The target, a RelE family toxin from an Enterobacterales type II toxin-antitoxin system: MKLLFQETKSFEEDLRKLPEKLKEKVINSINEQSLSFAEKQIANSKKIKRLAQSNHCLNSESSLYELKVDLKTRVILSIDDDPLFGQVIFTLYRVVSPKDFQVALKNISEALYQRSKN

The starting binder, a 123-residue nanobody: QVQLQESGGGLVQAGDSLRLSCAASGRTSSFTIMGWFRQAPGKEREFVAASGSSAYYADSVKGRFTISRNNAKNTVYLQMNSLKPEDTAVYYCVALDRLGSGWIGSAEFYSYWGQGTQVTVSS

Folding the sequences together gives this model.
Amino acid sequence: MKLLFQETKSFEEDLRKLPEKLKEKVINSINEQSLSFAEKQIANSKKIKRLAQSNHCLNSESSLYELKVDLKTRVILSIDDDPLFGQVIFTLYRVVSPKDFQVALKNISEALYQRSKN
Amino acid sequence: QVQLQESGGGLVQAGDSLRLSCAASGRTSSFTIMGWFRQAPGKEREFVAASGSSAYYADSVKGRFTISRNNAKNTVYLQMNSLKPEDTAVYYCVALDRLGSGWIGSAEFYSYWGQGTQVTVSS
């Protein structure tokens, strides 16, 4: 299974603000979990969880996930299978603290809803 | 600068075992994904093994080679058992410091390459 990544500008900005050691830890964590997902095609681990969405900005099924890097660091991402081409696309939205997680998730969901209307 | 230094290559007889080591320097945290490629004379570079979320092996070495690592030393090992003359090649250590796009068995997946260590297996 071929892995593809799409980094949003917000994700790049979040990473830039991190100390170099934490930035490395985030990248390592994403690589570890994305490879595991591509191999097993299962998103349920202790570190990555599928998020339920209550709004209708996507096709009624959420593909957003929380990746737990450590106690203070979360990544919000989406996973899209493309079985026709044998690839999976990971879209990376944010790197945030647990305190900021729900606000970040809400902002992502609203932005995705606006794109689906236009 | 990140540098990868292979060691443990040499000349052995068919059926022998050999253990390669690769130490990474120039990075504060260990690489999550490290691996090995090899290149025989006149051939393309070939995937051998990688250590990531699990261990990945080329079919030609599966069951004979074992990849392992020591994260504290930022070092990856390749235990090569039941060596055959067709295992003769320069063995390159590889590592990834970015998001790993593509296939873990492709050369383009990796950011860093060592200089290589020669393994020669005589009959």

The site comprised a helical face of the target, including E24, I27, N28, I30, N31, E32, L35 and E39, and neighbouring strand residues, including K2, L3, F5 and E7. Numbering is sequential along each chain and follows no antibody scheme. All structures and outcomes were computed predictions, not laboratory measurements.

## Round 1

The binder received S to R at position 29 (CDR1) and S to A at position 54 (CDR2). The serines had hydrogen-bonded to target E24 and E39, respectively. Prediction placed the variant below the starting design. R29 lay against target K25 instead, and the loss of both serines' hydrogen bonds probably outweighed that contact.

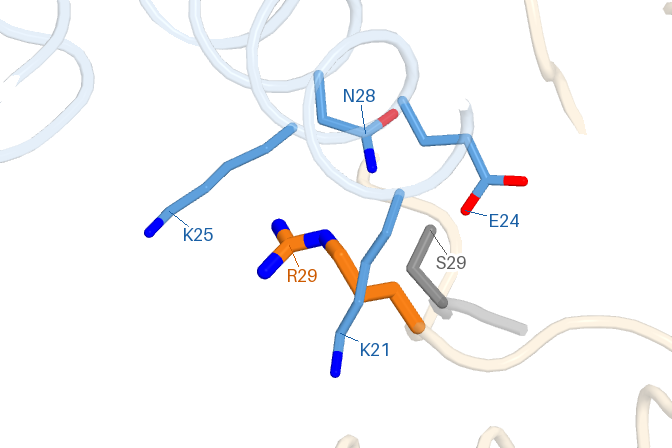
S to R at position 29 near target E24 and K25, with the old side chain gray, the new orange and target residues blue. The close-ups each come from a single predicted structure, whose polar contacts are dashed; the text goes by what most predictions agree on, which may be fewer bonds.

## Round 2

CDR3 received G to L at position 100 and S to N at position 101. The glycine backbone had hydrogen-bonded to target N31, while the serine grazed L3, L4 and F5. Predicted affinity went down. The new residues reached target L35 and F5, but binder L99 lost contact with target L92, suggesting a shifted loop.

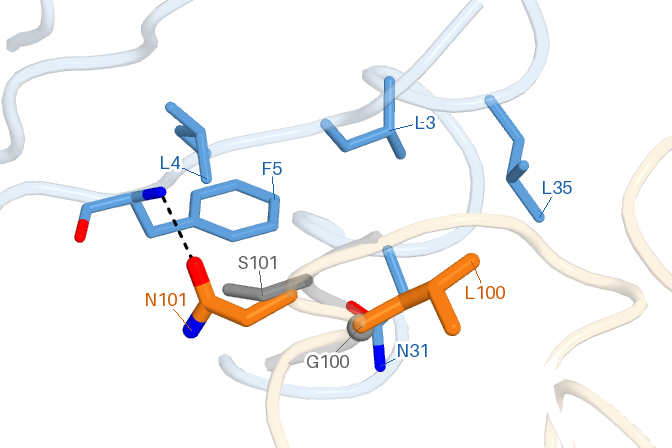
G to L at position 100 and S to N at position 101, near target F5, N31 and L35.

## Round 3

The substitutions were T to Y at position 32 and W to Q at position 103. The threonine had hydrogen-bonded to target N28 and touched E32; the tryptophan had no stable partner. Modelled binding rose, and this variant became the current lead.

Y32 lay across target E24, I27 and N28, and Q103 brushed M1 and K2, although binder R27 lost its salt bridge to E24. Broader packing or the removal of an underused hydrophobic ring could have helped.

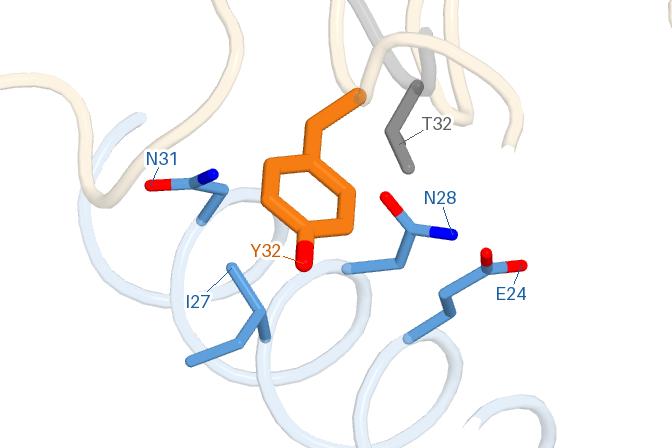
T to Y at position 32 near target E24, I27 and N28, with the old binder overlaid on the new pose.

## Round 4

Y to K at position 32 replaced that ring, and I to M at position 33 replaced a residue that skimmed target L35. Predicted binding was far weaker than for the current lead. M33 packed against L35, but binder Y56 no longer did, and K32 retained only target N28. The lost packing may have contributed.

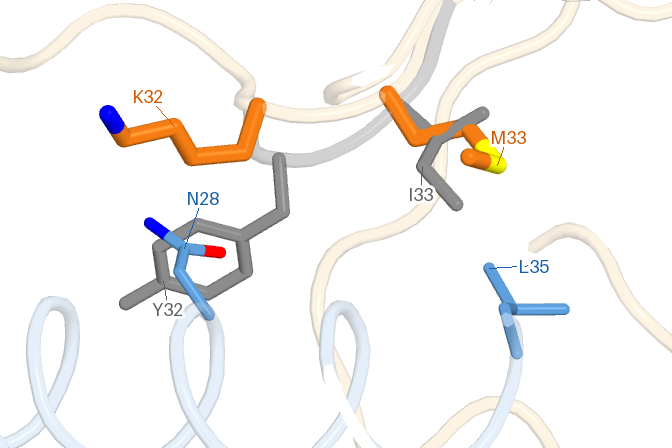
Y to K at position 32 and I to M at position 33 near target N28 and L35, overlaid in the new pose.

## Round 5

G to D at position 100 accompanied I to V at position 104. The glycine had bonded to target N31, and the isoleucine had rested on L35. The variant lost much of its predicted affinity. No reliable pose emerged; a carboxylate may have been hard to accommodate so near the target helix.

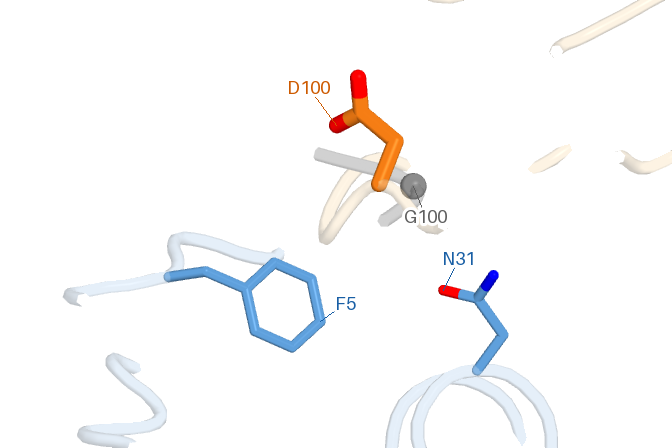
G to D at position 100 near target F5 and N31, overlaid on the earlier pose.

## Round 6

Next came Y to W at position 56 and G to A at position 102. The tyrosine had contacted target L35, and the glycine had paired backbone to backbone with L3. The variant was predicted to rank below the current lead. Both contacts survived, and binder R98 gained a salt bridge to target E7. However, binder Y32 moved from target E24 and I27 to N31 and E32, possibly reflecting a poorer overall fit.

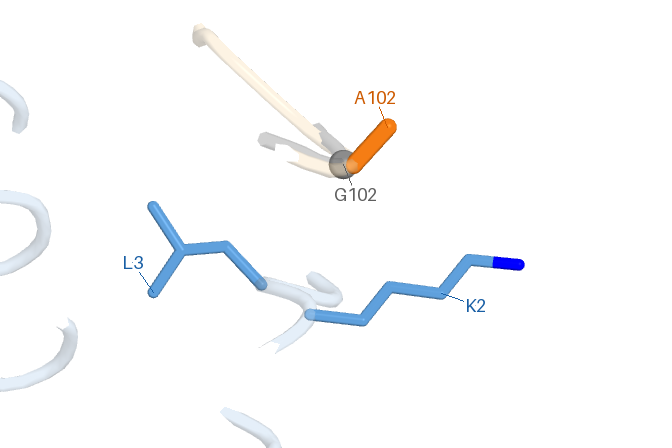
G to A at position 102, near target K2 and L3.

## Round 7

S to G at position 30 accompanied L to V at position 99. The serine had grazed target E24, while the leucine nestled among F5, E7, I27 and I30. Computed affinity went down sharply. V99 kept the hydrophobic partners but lost E7, and G30 remained peripheral. Valine's shorter reach or a more flexible CDR1 may have been responsible.

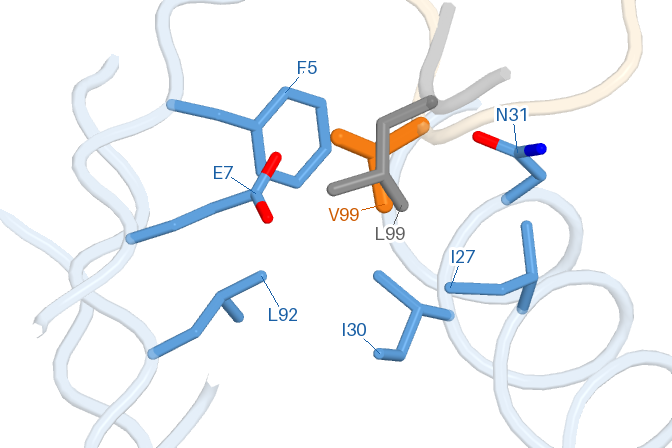
L to V at position 99, near target F5, E7, I27 and I30.

## Round 8

The substitutions were Y to F at position 32, which had covered target E24, I27 and N28, and Q to L at position 103, which had brushed M1 and K2. Predicted binding weakened greatly. Without a dependable pose, contacts offered no explanation, although both substitutions removed polar groups.

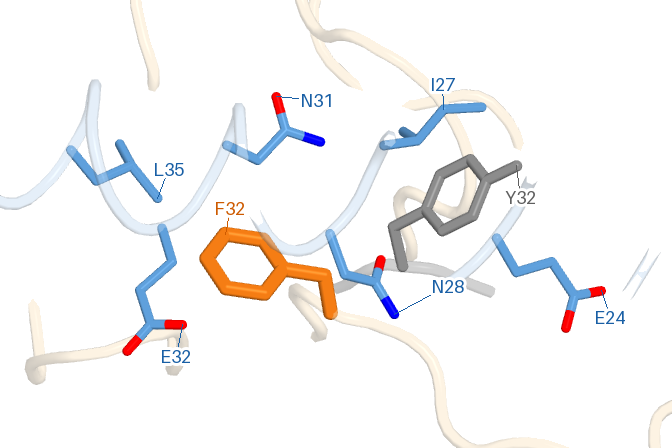
Y to F at position 32, near target E24, I27 and N28.

## Round 9

S to E at position 29 replaced a residue now only skimming target E24, and Y to N at position 32 removed the ring from E24, I27 and N28. Modelled binding stayed about level, and the current lead was retained. E29 contacted target K21, E24 and K25, while binder N32, R27 and S30 hydrogen-bonded to target N28. These gains apparently offset the lost aromatic packing.

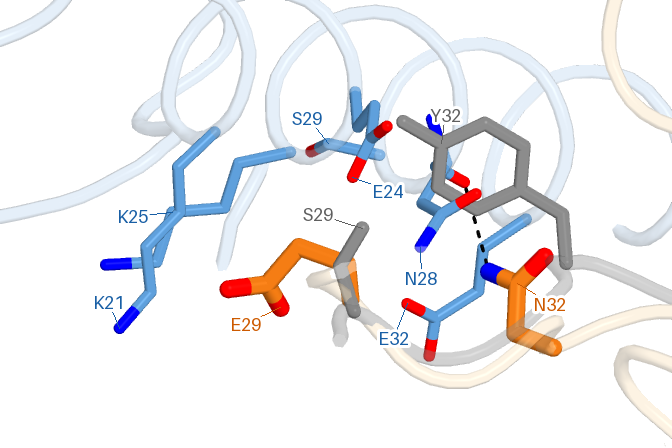
S to E at position 29 and Y to N at position 32 near target K21, E24, K25 and N28, overlaid in the new pose.

## Round 10

L to F at position 96 came with G to R at position 100. The leucine had lightly touched target N31, the glycine's hydrogen-bond partner. Binding was predicted to be far weaker than for the current lead. The pose was uncertain; crowding around N31 was a plausible cause.

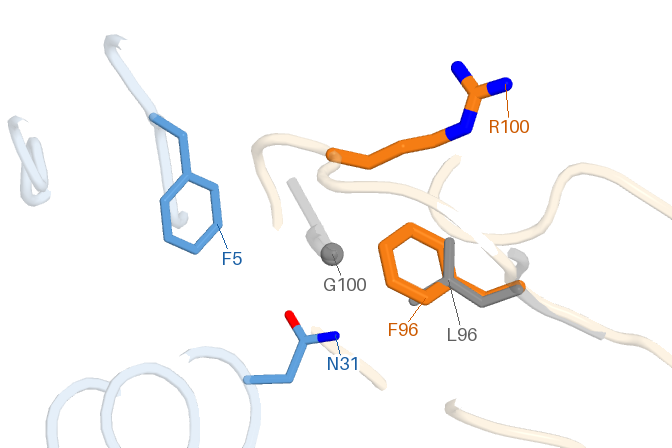
L to F at position 96 and G to R at position 100 near target F5 and N31, overlaid on the earlier pose.

## Round 11

L to G at position 99 and F to L at position 109 altered residues that had packed against the target's F5, I27 and I30 patch and against L35, respectively. The variant suffered a large loss of predicted affinity. It had no trustworthy pose, probably in part because glycine could not fill that hydrophobic patch.

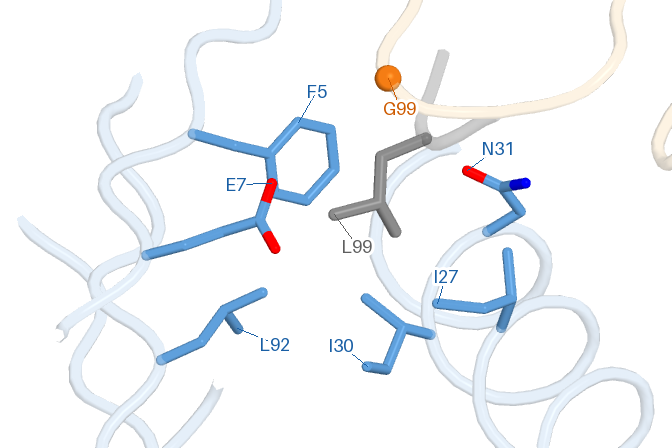
L to G at position 99 near target F5, I27 and I30, overlaid on the earlier pose.

## Round 12

L to F at position 99 changed the residue in the same patch, and G to P at position 102 changed the backbone partner of target L3. Prediction placed the variant far below the current lead. Its placement was unresolved. The ring may have been too bulky, or proline, rigid and lacking an amide hydrogen, may have disrupted the backbone pairing.

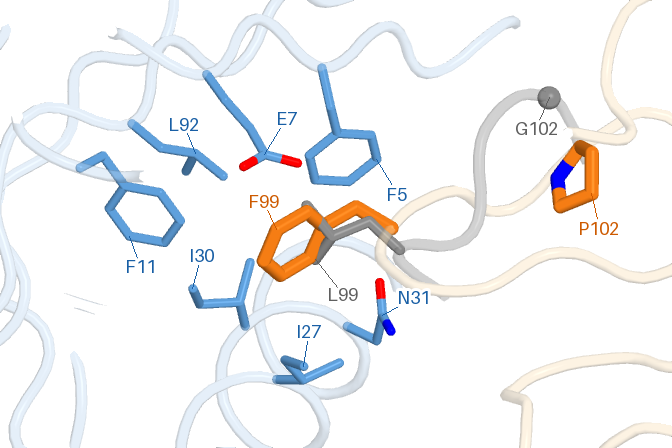
L to F at position 99 and G to P at position 102, with target F5, F11, I27 and I30.

## Round 13

L to V at position 96 joined S to D at position 101. The leucine had grazed target N31, and the serine L3 and F5. Computed affinity fell steeply, and no reliable pose remained. Such faint contacts did not explain the loss; these residues may instead have supported the shape of CDR3.

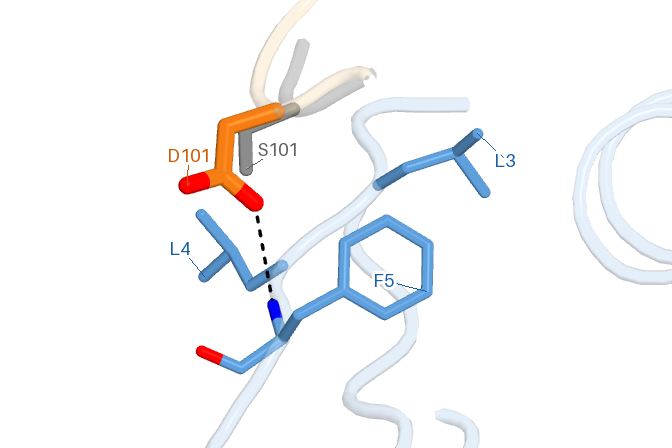
S to D at position 101, near target L3, L4 and F5.

## Round 14

CDR1 received S to M at position 30 and Y to P at position 32. The serine had skimmed target E24, and the tyrosine had covered E24, I27 and N28. Predicted binding improved, making this the current lead.

M30 hydrogen-bonded through its backbone to E24, while P32 scarcely touched the helix. Binder R98 gained a salt bridge to target E7 and packing against I27. Proline may have preorganized the loop, but its effect could not be separated from methionine's.

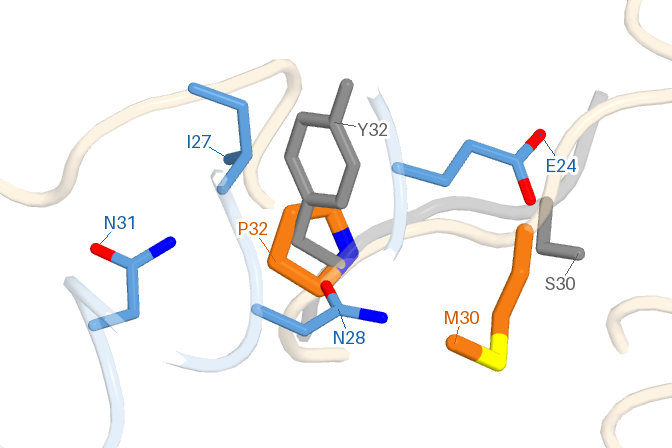
S to M at position 30 and Y to P at position 32, near target E24, I27, N28 and N31.

## Round 15

L to E at position 99 accompanied S to V at position 101. The leucine had contacted target F5, E7, I27 and I30, and the serine had brushed L3 and F5. Modelled binding dropped sharply, leaving no dependable pose. A negative charge in a hydrophobic patch beside E7 was probably costly.

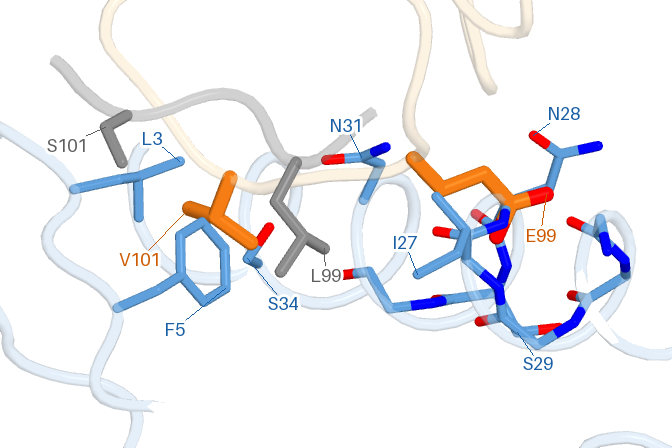
L to E at position 99 and S to V at position 101 near target L3, F5, I27 and I30, overlaid on the earlier pose.

## Round 16

G to N at position 100 and S to R at position 101 altered the segment that had bonded to target N31 and grazed L3 and F5. Predicted binding was much weaker than for the current lead. The complex could not be modelled reliably; larger side chains may have distorted this closely fitted segment.

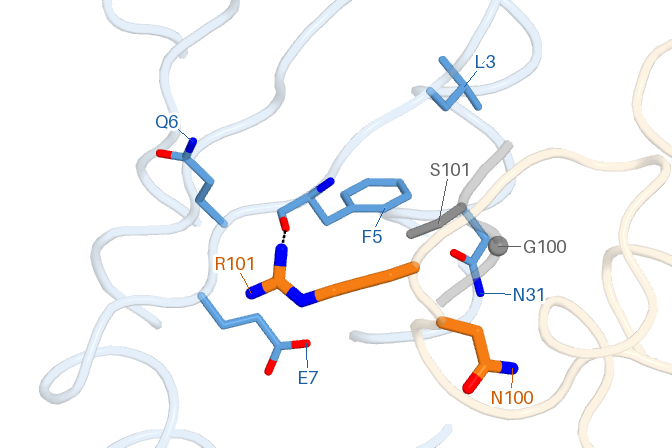
G to N at position 100 and S to R at position 101, near target L3, F5 and N31.

## Round 17

Y to D at position 56 came with S to T at position 101. The tyrosine had rested on target L35, and the serine had skimmed L3 and F5. The variant lost a great deal of predicted affinity. D56 found no stable partner, while T101 remained marginal, suggesting a cost from uncovering L35 or bringing a carboxylate toward an acidic helix.

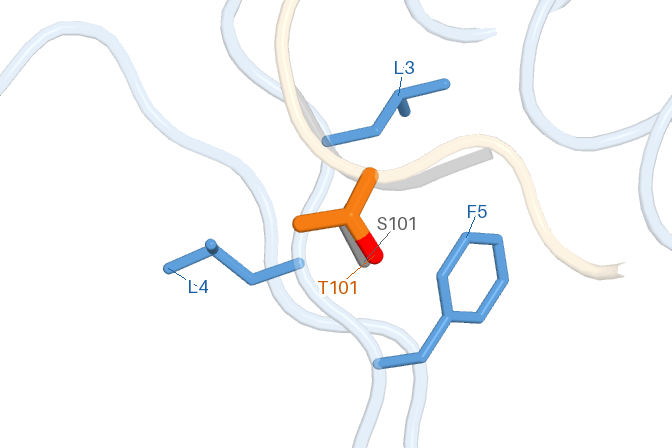
S to T at position 101, near target L3, L4 and F5.

## The final design

The best design came from round 14 and was predicted to bind far better than the start: QVQLQESGGGLVQAGDSLRLSCAASGRTSMFPIMGWFRQAPGKEREFVAASGSSAYYADSVKGRFTISRNNAKNTVYLQMNSLKPEDTAVYYCVALDRLGSGQIGSAEFYSYWGQGTQVTVSS

Its net substitutions were S to M at position 30, T to P at position 32 and W to Q at position 103, and its interface was modelled with confidence.

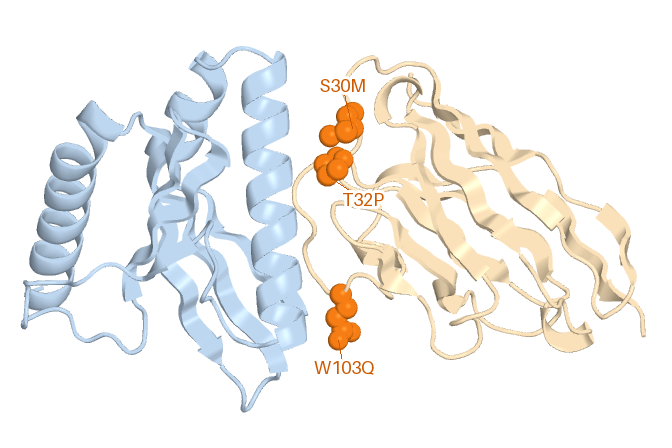
The final complex, with the target pale blue, the binder pale orange and side chains that differ from the start as orange spheres.

The predictions favored a CDR3 spanning the target's helix and strand. Binder L99 occupied the hydrophobic patch of target F5, I27 and I30, the backbones of G100 and G102 bonded to target N31 and L3, and R98 paired with target E7. Binder Y56, I104 and F109 supplied aromatic or aliphatic packing around target L35. CDR1 accepted more variety: M30 with P32 fared best, so an aromatic ring at position 32 was unnecessary. Polar glutamine appeared to suit peripheral position 103.

Because substitutions came in pairs, individual preferences remained inferences. The predictions disfavored variants with a smaller, bulkier or charged residue at position 99, a side chain at 100 or 102, or replacements of Y56, L96 or S101. They favored preserving the CDR3 core and the packing around target L35 while adjusting CDR1 along the helix.